# Mutating a minibinder against a bacterial putative Se/S carrier protein-like domain-containing protein

Target sequence: MLFRSKKRTEDPGAGEASGLFLFDQVPDALWAERVLKSAGYEYALVAPPHHLRAGCDLAVAIPRVEHVGAERLLRDAGVPVRGWVDDPGSAAQPTELVTTVDFGGHLMVRAGNMKITVDKDTLVIVNTSGGGCPDIPYLNIELVGKRLDEVPRPKTLGYTLCGLMLDRAYEEACALLGVQPA

Starting minibinder, 63 residues: SKKAAQEFLYAQFPGEEYDKDDTELAEYRRETARLAKNGKVDEALALVKKFNPILYKVAIGKL

The predicted pose of the binder on its target:
């Protein structure tokens, strides 16, 4: 059963739909989040629709009525925003949908644009991949060749949201394969 | 089969944008995805062998 988030009572004339700030890079999206959070905005980190992606799989959703104020705030803070979309289509969720592909002997789990591929029998991580965060090469080096039950959590190895998203894929892989995550 | 290896390799890399990064690792990911998408499995495998021998061994096992 889904809980509705608690928020201020909406004005009958106010729009309920969210729009999206788009970014070229994950660090820019995280910067925007910090600025908006500090200023008290209601926001969510979401995956933008596929046709709006340009190398960054993160966007920041806010109520449409907050667009102009939020944009000014981000501009004044110096956050490089790629653009704004008034109507992204389907509602975006705060977390990415997790998907799985079974290759027989190997299981691939995707969380957002982050993917982990694991040998079902040995539990060895054979690959990680994902969007253009600066810590992706480090995450790949630290995880590939190790078992799910012997690696540190991707969220503790990484320092960007890519590490958090890879950690969600790691958790699901563990759950599907009956492994207790680290 | 070569088709199975192609599908496996392409699935390993996002079909989406690492194009902004100019590092050798970013080029490896982009080029491997492109080669696998276009059915150039042997060329994709050559790159994978260089950058991820573990994945390479899995991929050749699907041939």
């Amino acid at each position: 059963m889904l809980f509705r988030s608690k928020k201020r009572t909406e004005d009958p004339g106010a729009g309920e739909a969210s729009g999206l700030f788009l970014f070229d890079q994950v660090p820019d999206a995280l910067w925007a989040e910090r600025v908006l959070k500090s200023a008290g905005y209601e926001y969510a980190l979401v995956a933008p629709p596929h046709h709006l992606r340009a190398g960054c799989d993160l966007a920041v959703a806010i109520p449409r009525v907050e667009h102009v104020g939020a944009e000014r705030l981000l501009r004044d803070a110096g956050v490089p925003v790629r653009g704004w979309v008034d109507d992204p289509g389907s509602a975006a969720q705060p977390t990415e949908l997790v998907t799985t592909v079974d290759f027989g002997g190997h299981l691939m789990v995707r969380a957002g644009n982050m993917k982990i591929t694991v040998d079902k029998d040995t539990l060895v991580i054979v690959n990680t991949s994902g969007g253009g965060c600066p810590d992706i090469p480090y995450l790949n080096i630290e995880l590939v060749g190790k078992r799910l039950d012997e690696v540190p959590r991707p969220k503790t190895l990484g320092y960007t949201l890519c590490g958090l998203m890879l950690d969600r894929a790691y958790e699901e892989a563990c759950a599907l394969l009956g492994v207790q995550p680290a | 089969s070569k088709k199975a290896a192609q599908e496996f390799l392409y699935a390993q890399f996002p079909g989406e944008e690492y194009d902004k990064d100019d590092t050798e690792l970013a080029e490896y990911r982009r080029e491997t995805a492109r080669l696998a998408k276009n059915g150039k499995v042997d060329e994709a495998l050559a790159l994978v062998k260089k950058f991820n021998p573990i994945l390479y061994k899995v991929a050749i096992g699907k041939l």

The site centered on target strands bearing His106, Met108, Thr117, Val126, Asn127 and Ser129, along with Phe103 in a loop, the glycine run Gly130 to Gly132, and Pro137 in a helix. The binder's first helix laid Phe8 and Ala11 against target Phe103, while Gln12 hydrogen-bonded to the strands. Its third helix set Leu25 on target Pro137, and its fifth covered target Val126 and Asn127 with Ile54, Leu55 and Val58.

All structures and binding outcomes described here were computed, not measured. Each variant was compared with the baseline, the best design up to that point. Mutations were always in the binder, and every residue numbered above 63 belongs to the target.

## 1. Val58→Tyr

Val58→Tyr left the design a much weaker predicted binder, and it was dropped. In the fifth helix, valine had rested against target His106 and Val126. The tyrosine variant could not be placed reliably on the target, so crowding by the larger ring was only a possible explanation.

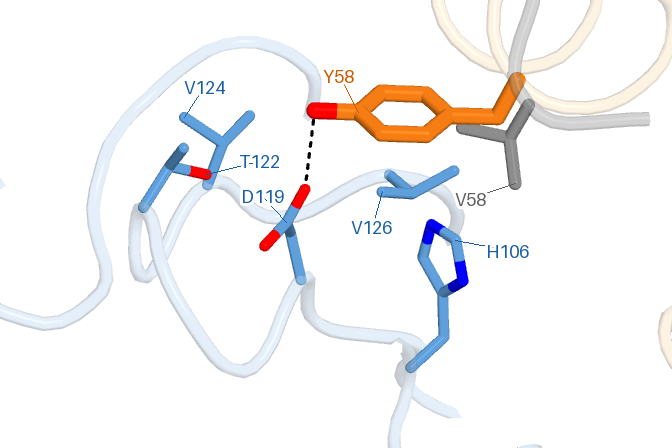
Val58→Tyr, with the old side chain gray, the new one orange, and target residues including His106 and Val126 blue. In every panel, a dashed line is a polar contact in that particular model; only those that persist from model to model count as bonds in the text.

## 2. Pro14→Lys

With Pro14→Lys, predicted binding improved relative to the baseline. Proline in this binder loop had only grazed target Lys115, whereas lysine formed a backbone hydrogen bond with it. Replacing proline frees the backbone and restores its amide hydrogen, which may have mattered more than the added charge. This variant became the baseline.

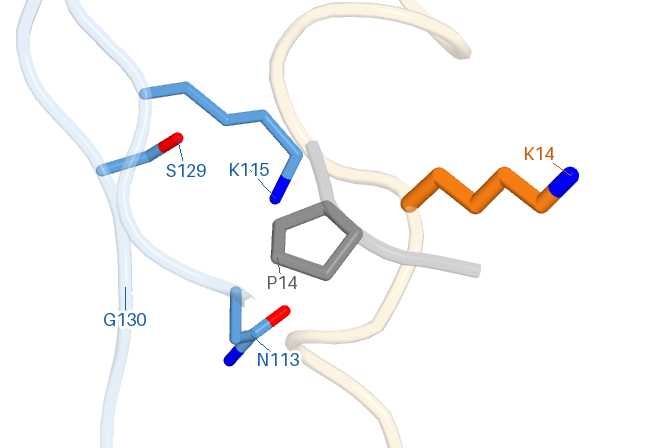
Pro14→Lys with target Asn113, Lys115, Ser129 and Gly130.

## 3. Glu16→Gln and Leu25→Ile

The computed binding call for Glu16→Gln with Leu25→Ile was essentially no change, and the baseline stood. In the second helix, glutamine kept glutamate's packing against target Gly130 and its hydrogen bond to that backbone. Isoleucine, like leucine, lay on target Pro137. Added contacts from binder Phe8 to target Thr117 and from Ala11 to Lys115 brought no evident benefit.

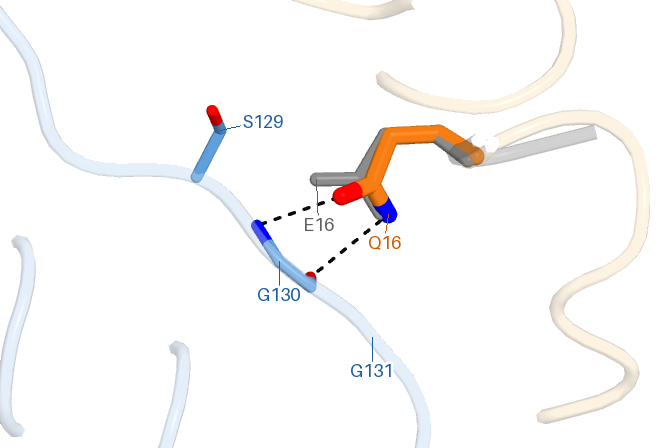
Glu16→Gln with target Ser129, Gly130 and Gly131.

## 4. Val58→Tyr

All told, the Val58→Tyr variant, now carrying Lys14, was predicted to bind far more weakly and was discarded. This time tyrosine could be placed, touching target His106 and Val126 as valine had and also reaching Asp119. The wider reach did not help, suggesting that this spot suited a compact side chain.

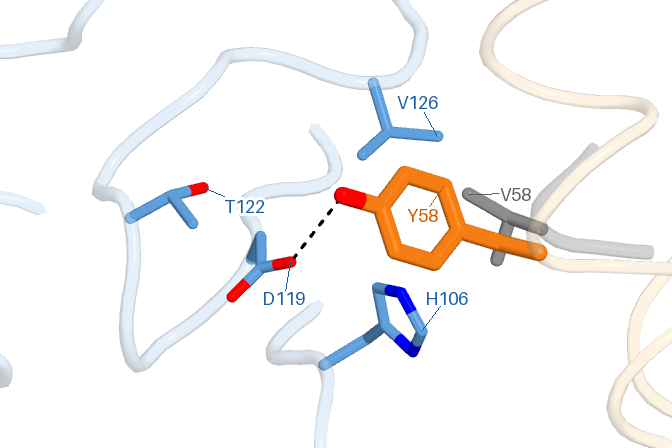
Val58→Tyr with target His106, Asp119, Thr122 and Val126.

## 5. Gly15→Trp and Leu55→Met

Gly15→Trp with Leu55→Met left a weaker predicted binder, so neither was kept. The loop glycine had made no lasting contact, while tryptophan lay against target Arg110. Methionine retained leucine's contact with target Asn127. Lost loop flexibility or a poorer fit at position 55 could have been responsible, but this variant did not separate them.

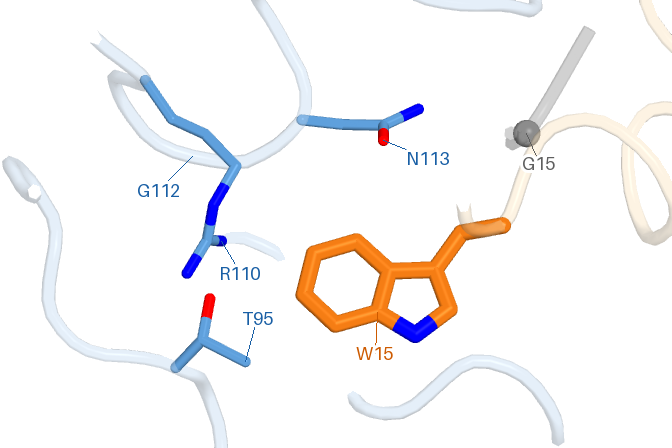
Gly15→Trp with target Thr95, Arg110, Gly112 and Asn113.

## 6. Glu16→Asp

With Glu16→Asp, modelled binding remained about the same, and the baseline was retained. The shorter aspartate gave up glutamate's contacts with target Gly130 and hydrogen-bonded to neighboring Ser129. The particular bond to Gly130 therefore appeared dispensable.

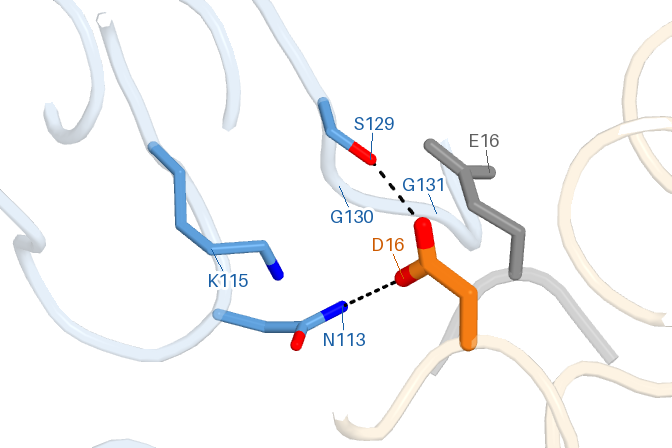
Glu16→Asp with target Lys115, Ser129, Gly130 and Gly131.

## 7. Arg29→Lys and Lys62→Phe

The binding call for Arg29→Lys with Lys62→Phe was a predicted gain, and both entered the baseline. In the third helix, arginine had skimmed target Gly130 and Pro137, while lysine lightly touched Thr128, Ser129, Ile136 and Asn140. In the fifth helix, position 62 traded a hydrogen bond to the backbone of target Phe103 for packing against that residue. Contact between aromatic residues was a plausible benefit, though neither mutation could be credited alone.

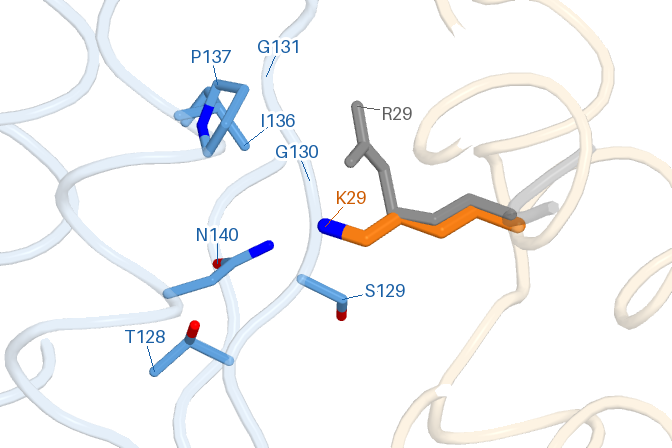
Arg29→Lys with target Thr128, Ser129, Gly130, Ile136, Pro137 and Asn140.

## 8. Phe62→Gly

Overall, the Phe62→Gly variant was expected to bind more weakly, and phenylalanine stayed. Removing the ring ended its packing with target Phe103, and glycine may also have loosened the helix. New contacts from binder Phe8 to target Thr117 and from Lys29 to the Gly130 backbone did not compensate.

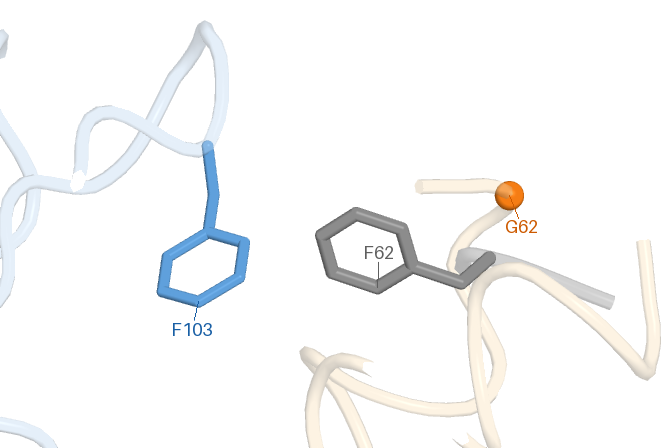
Phe62→Gly with target Phe103.

## 9. Lys29→Ile and Phe62→Val

Lys29→Ile with Phe62→Val made the design a far weaker predicted binder, and both were dropped. Neither new residue held a contact, so the light touches around target Thr128 and Ile136 disappeared along with position 62's packing on Phe103. These shorter, β-branched side chains may have lacked reach or suited their helices poorly.

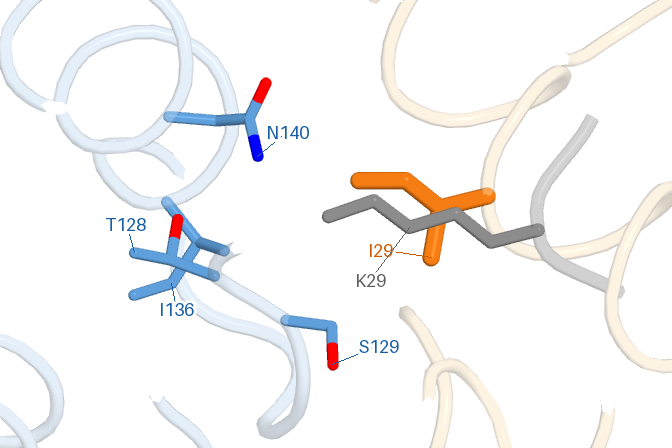
Lys29→Ile with target Thr128, Ser129, Ile136 and Asn140.

## 10. Glu16→Phe

With Glu16→Phe, predicted binding deteriorated sharply, and the baseline stood. The ring spread over target Ser129, Gly130 and Gly131 but lost the hydrogen bond to Gly130, while binder Ala11 gained a backbone bond to target Lys115. Since glutamine and aspartate had been tolerated, the exposed backbone of this target loop probably favored a polar neighbor.

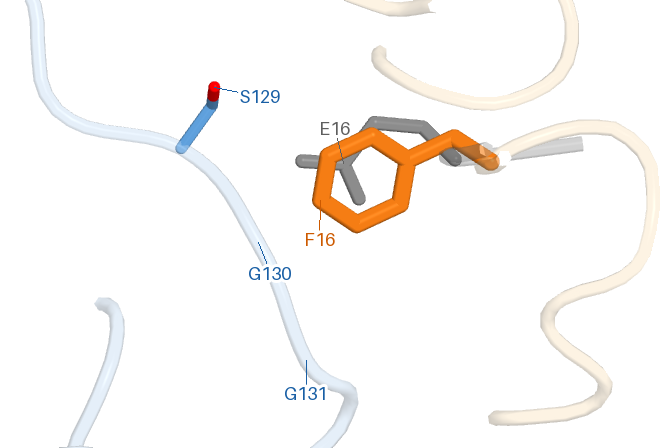
Glu16→Phe with target Ser129, Gly130 and Gly131.

## 11. Gln12→Leu

The computed call for Gln12→Leu was no appreciable change in binding, and it was not adopted. Leucine lost glutamine's side-chain hydrogen bonds to target Thr117 and Asn127 but packed against both, as well as Phe103 and Met108. The backbone bond to Ser129 persisted and another formed to Lys115, while binder Ala11 left Met108. The new contacts seemed to offset the lost ones.

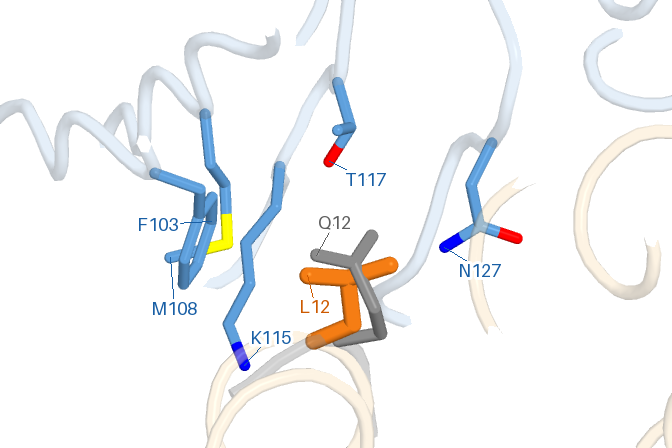
Gln12→Leu with target Phe103, Met108, Lys115, Thr117 and Asn127.

## 12. Lys29→Leu

All told, the Lys29→Leu variant was predicted to bind more weakly and was set aside. Leucine kept none of lysine's glancing contacts with target Thr128, Ser129, Ile136 and Asn140. Because leucine suits helices well, the loss pointed toward a role for lysine's length and amino group beside this largely polar patch.

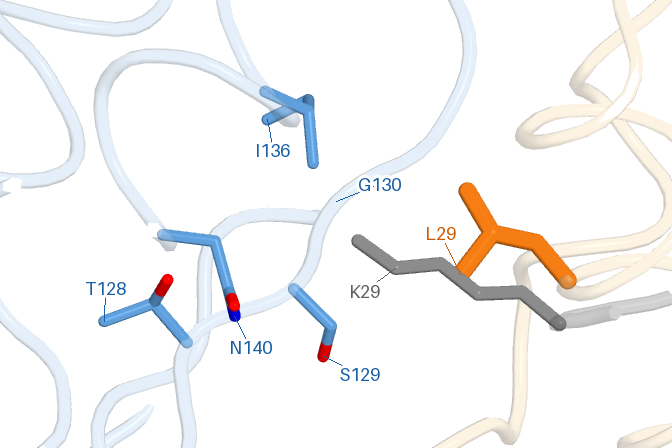
Lys29→Leu with target Thr128, Ser129, Ile136 and Asn140.

## 13. Lys29→Met and Leu55→His

Lys29→Met with Leu55→His left a much weaker modelled binder, and neither was carried forward. Methionine settled against target Ile136, histidine took over leucine's contact with Asn127, and binder Asp19 reached target Gly132. These contacts did not explain the loss. Removing the amino group or partly burying a polar ring might have contributed.

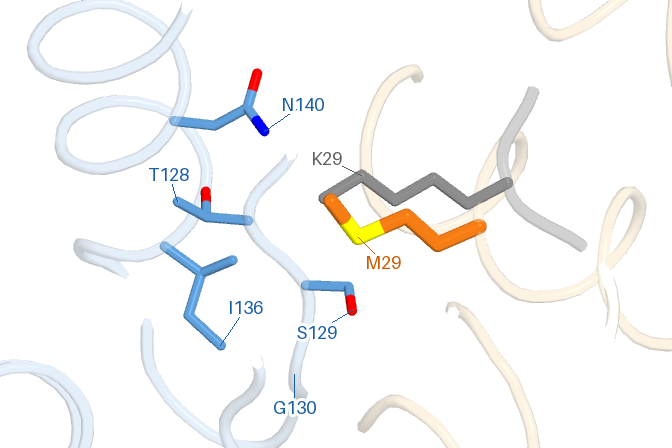
Lys29→Met with target Thr128, Ser129, Ile136 and Asn140.

## 14. Lys14→Pro and Glu16→Asp

With Lys14→Pro and Glu16→Asp, computed binding deteriorated, so the baseline remained. Proline lay against target Lys115 without the backbone hydrogen bond, and aspartate lost the Gly130 contacts, this time with no replacement. Variants 2 and 6 made proline the likelier cause, although aspartate could have contributed in this setting.

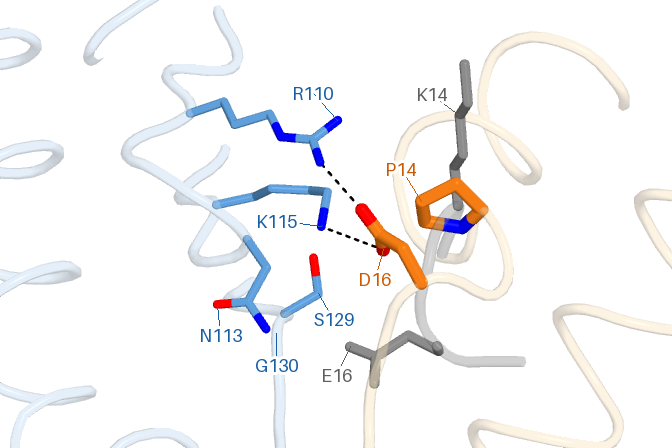
Lys14→Pro and Glu16→Asp with target Asn113, Lys115, Ser129 and Gly130.

## 15. Leu55→Met

The binding call for Leu55→Met alone was a predicted loss, and leucine was kept. Both residues packed against target Asn127, and the variant even added contacts from binder Phe13 to target Ser129 and from Lys29 to the Gly130 backbone. The contacts thus offered no explanation, though leucine's shape may have fitted better. Methionine could also have accounted for the loss in variant 5.

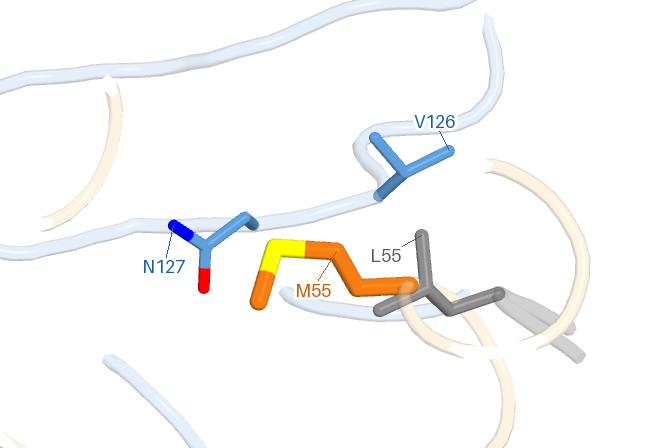
Leu55→Met with target Val126 and Asn127.

## 16. Val58→Ile

Overall, the Val58→Ile variant was expected to bind far more weakly and was discarded. Isoleucine still met target His106 and Val126, but binder Phe62 came away from target Phe103, while Lys29 gained a bond to the Thr128 backbone. Taken with the tyrosine results, this suggested that even one extra carbon could disturb the seating of the fifth helix.

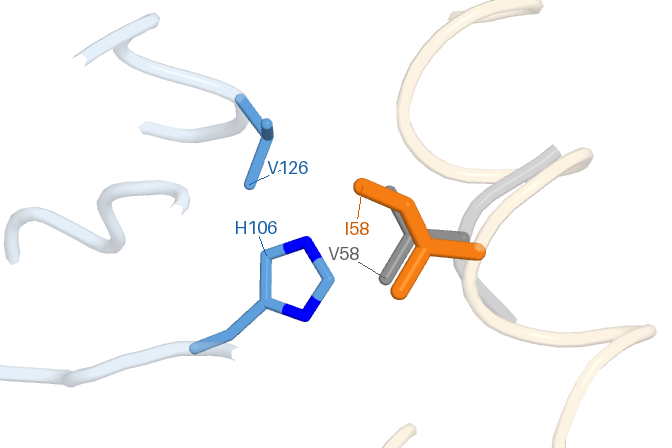
Val58→Ile with target His106 and Val126.

## 17. Phe8→Tyr and Phe62→Tyr

Phe8→Tyr with Phe62→Tyr left a far weaker predicted binder, and both were dropped. Position 8 stayed against target Phe103, while position 62 switched from packing to a hydrogen bond with its backbone. Binder Ala11 and Gln12 gained backbone bonds to target Lys115, and Ala11 lost Met108. Hydroxyl groups may have suited this nonpolar patch poorly, but their separate effects were unresolved.

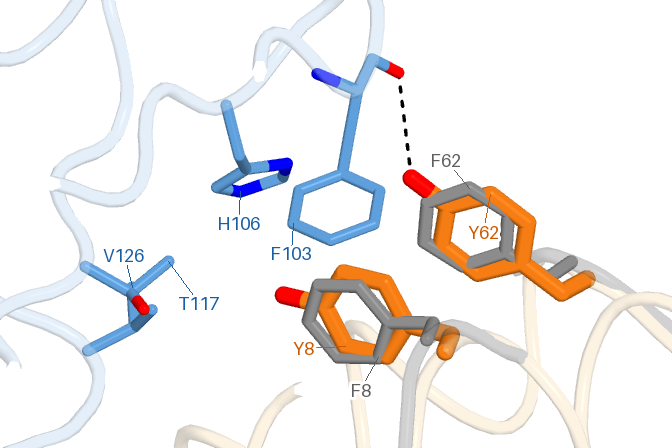
Phe8→Tyr and Phe62→Tyr with target Phe103, His106, Thr117 and Val126.

## 18. Phe13→Glu

With Phe13→Glu, predicted binding improved, and the variant became the baseline. In the first helix, phenylalanine had only brushed target Lys115, whereas glutamate hydrogen-bonded to Asn127, whose amide is a natural partner for a carboxylate. Binder Ala11 and Gln12 also gained backbone bonds to Lys115. The gains apparently outweighed the loss of Ala11's packing on Met108, Phe62's packing on Phe103 and Asn52's bond to Asn127.

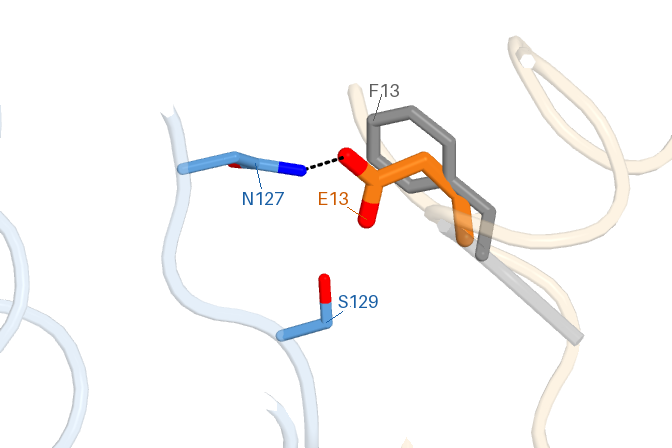
Phe13→Glu with target Asn127 and Ser129.

## The best design

Final sequence: SKKAAQEFLYAQEKGEEYDKDDTELAEYKRETARLAKNGKVDEALALVKKFNPILYKVAIGFL

Variant 18 was the best design, carrying Phe13→Glu, Pro14→Lys, Arg29→Lys and Lys62→Phe. It was predicted to bind far better than the starting design, and its interface was modelled with confidence.

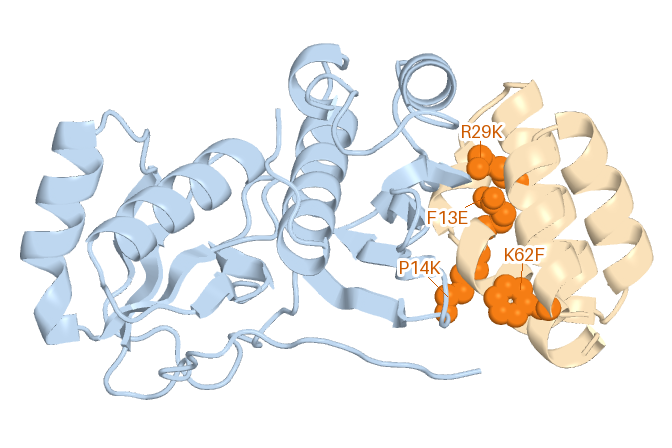
The final complex, with the target pale blue, the binder pale orange and the side chains that differ from the start as orange spheres.

## What this target wanted from a binder

The predictions favored hydrogen bonding along the target's strands. Binder Ala11, Gln12 and Lys14 made backbone bonds with target Lys115, and lysine served better than proline at 14. Gln12, Glu13 and Lys29 bonded to target Asn127, with Lys29 also reaching the Thr128 backbone. Leucine was a comparable alternative at 12.

Around this polar center, the favored packing came from Phe8 and Ala11 on target Phe103, Leu55 on Asn127, and compact Val58 on His106 and Val126. Phenylalanine did better than glycine at 62, although its Phe103 contact did not persist in the final design.

Binder Glu17, Tyr18 and Asp21 met the target's glycine loop, Leu25 covered Ile136, Pro137 and Asn140, and Asn52 and Ile54 engaged Val126. None was mutated alone, so their preferences remained open.

The predictions argued against enlarging Val58, replacing Leu55 with methionine, exchanging Lys29 for a nonpolar residue, putting phenylalanine in place of a polar residue at 16, or placing tyrosines at both 8 and 62. They favored matching size and polarity to each patch over simply adding contacts.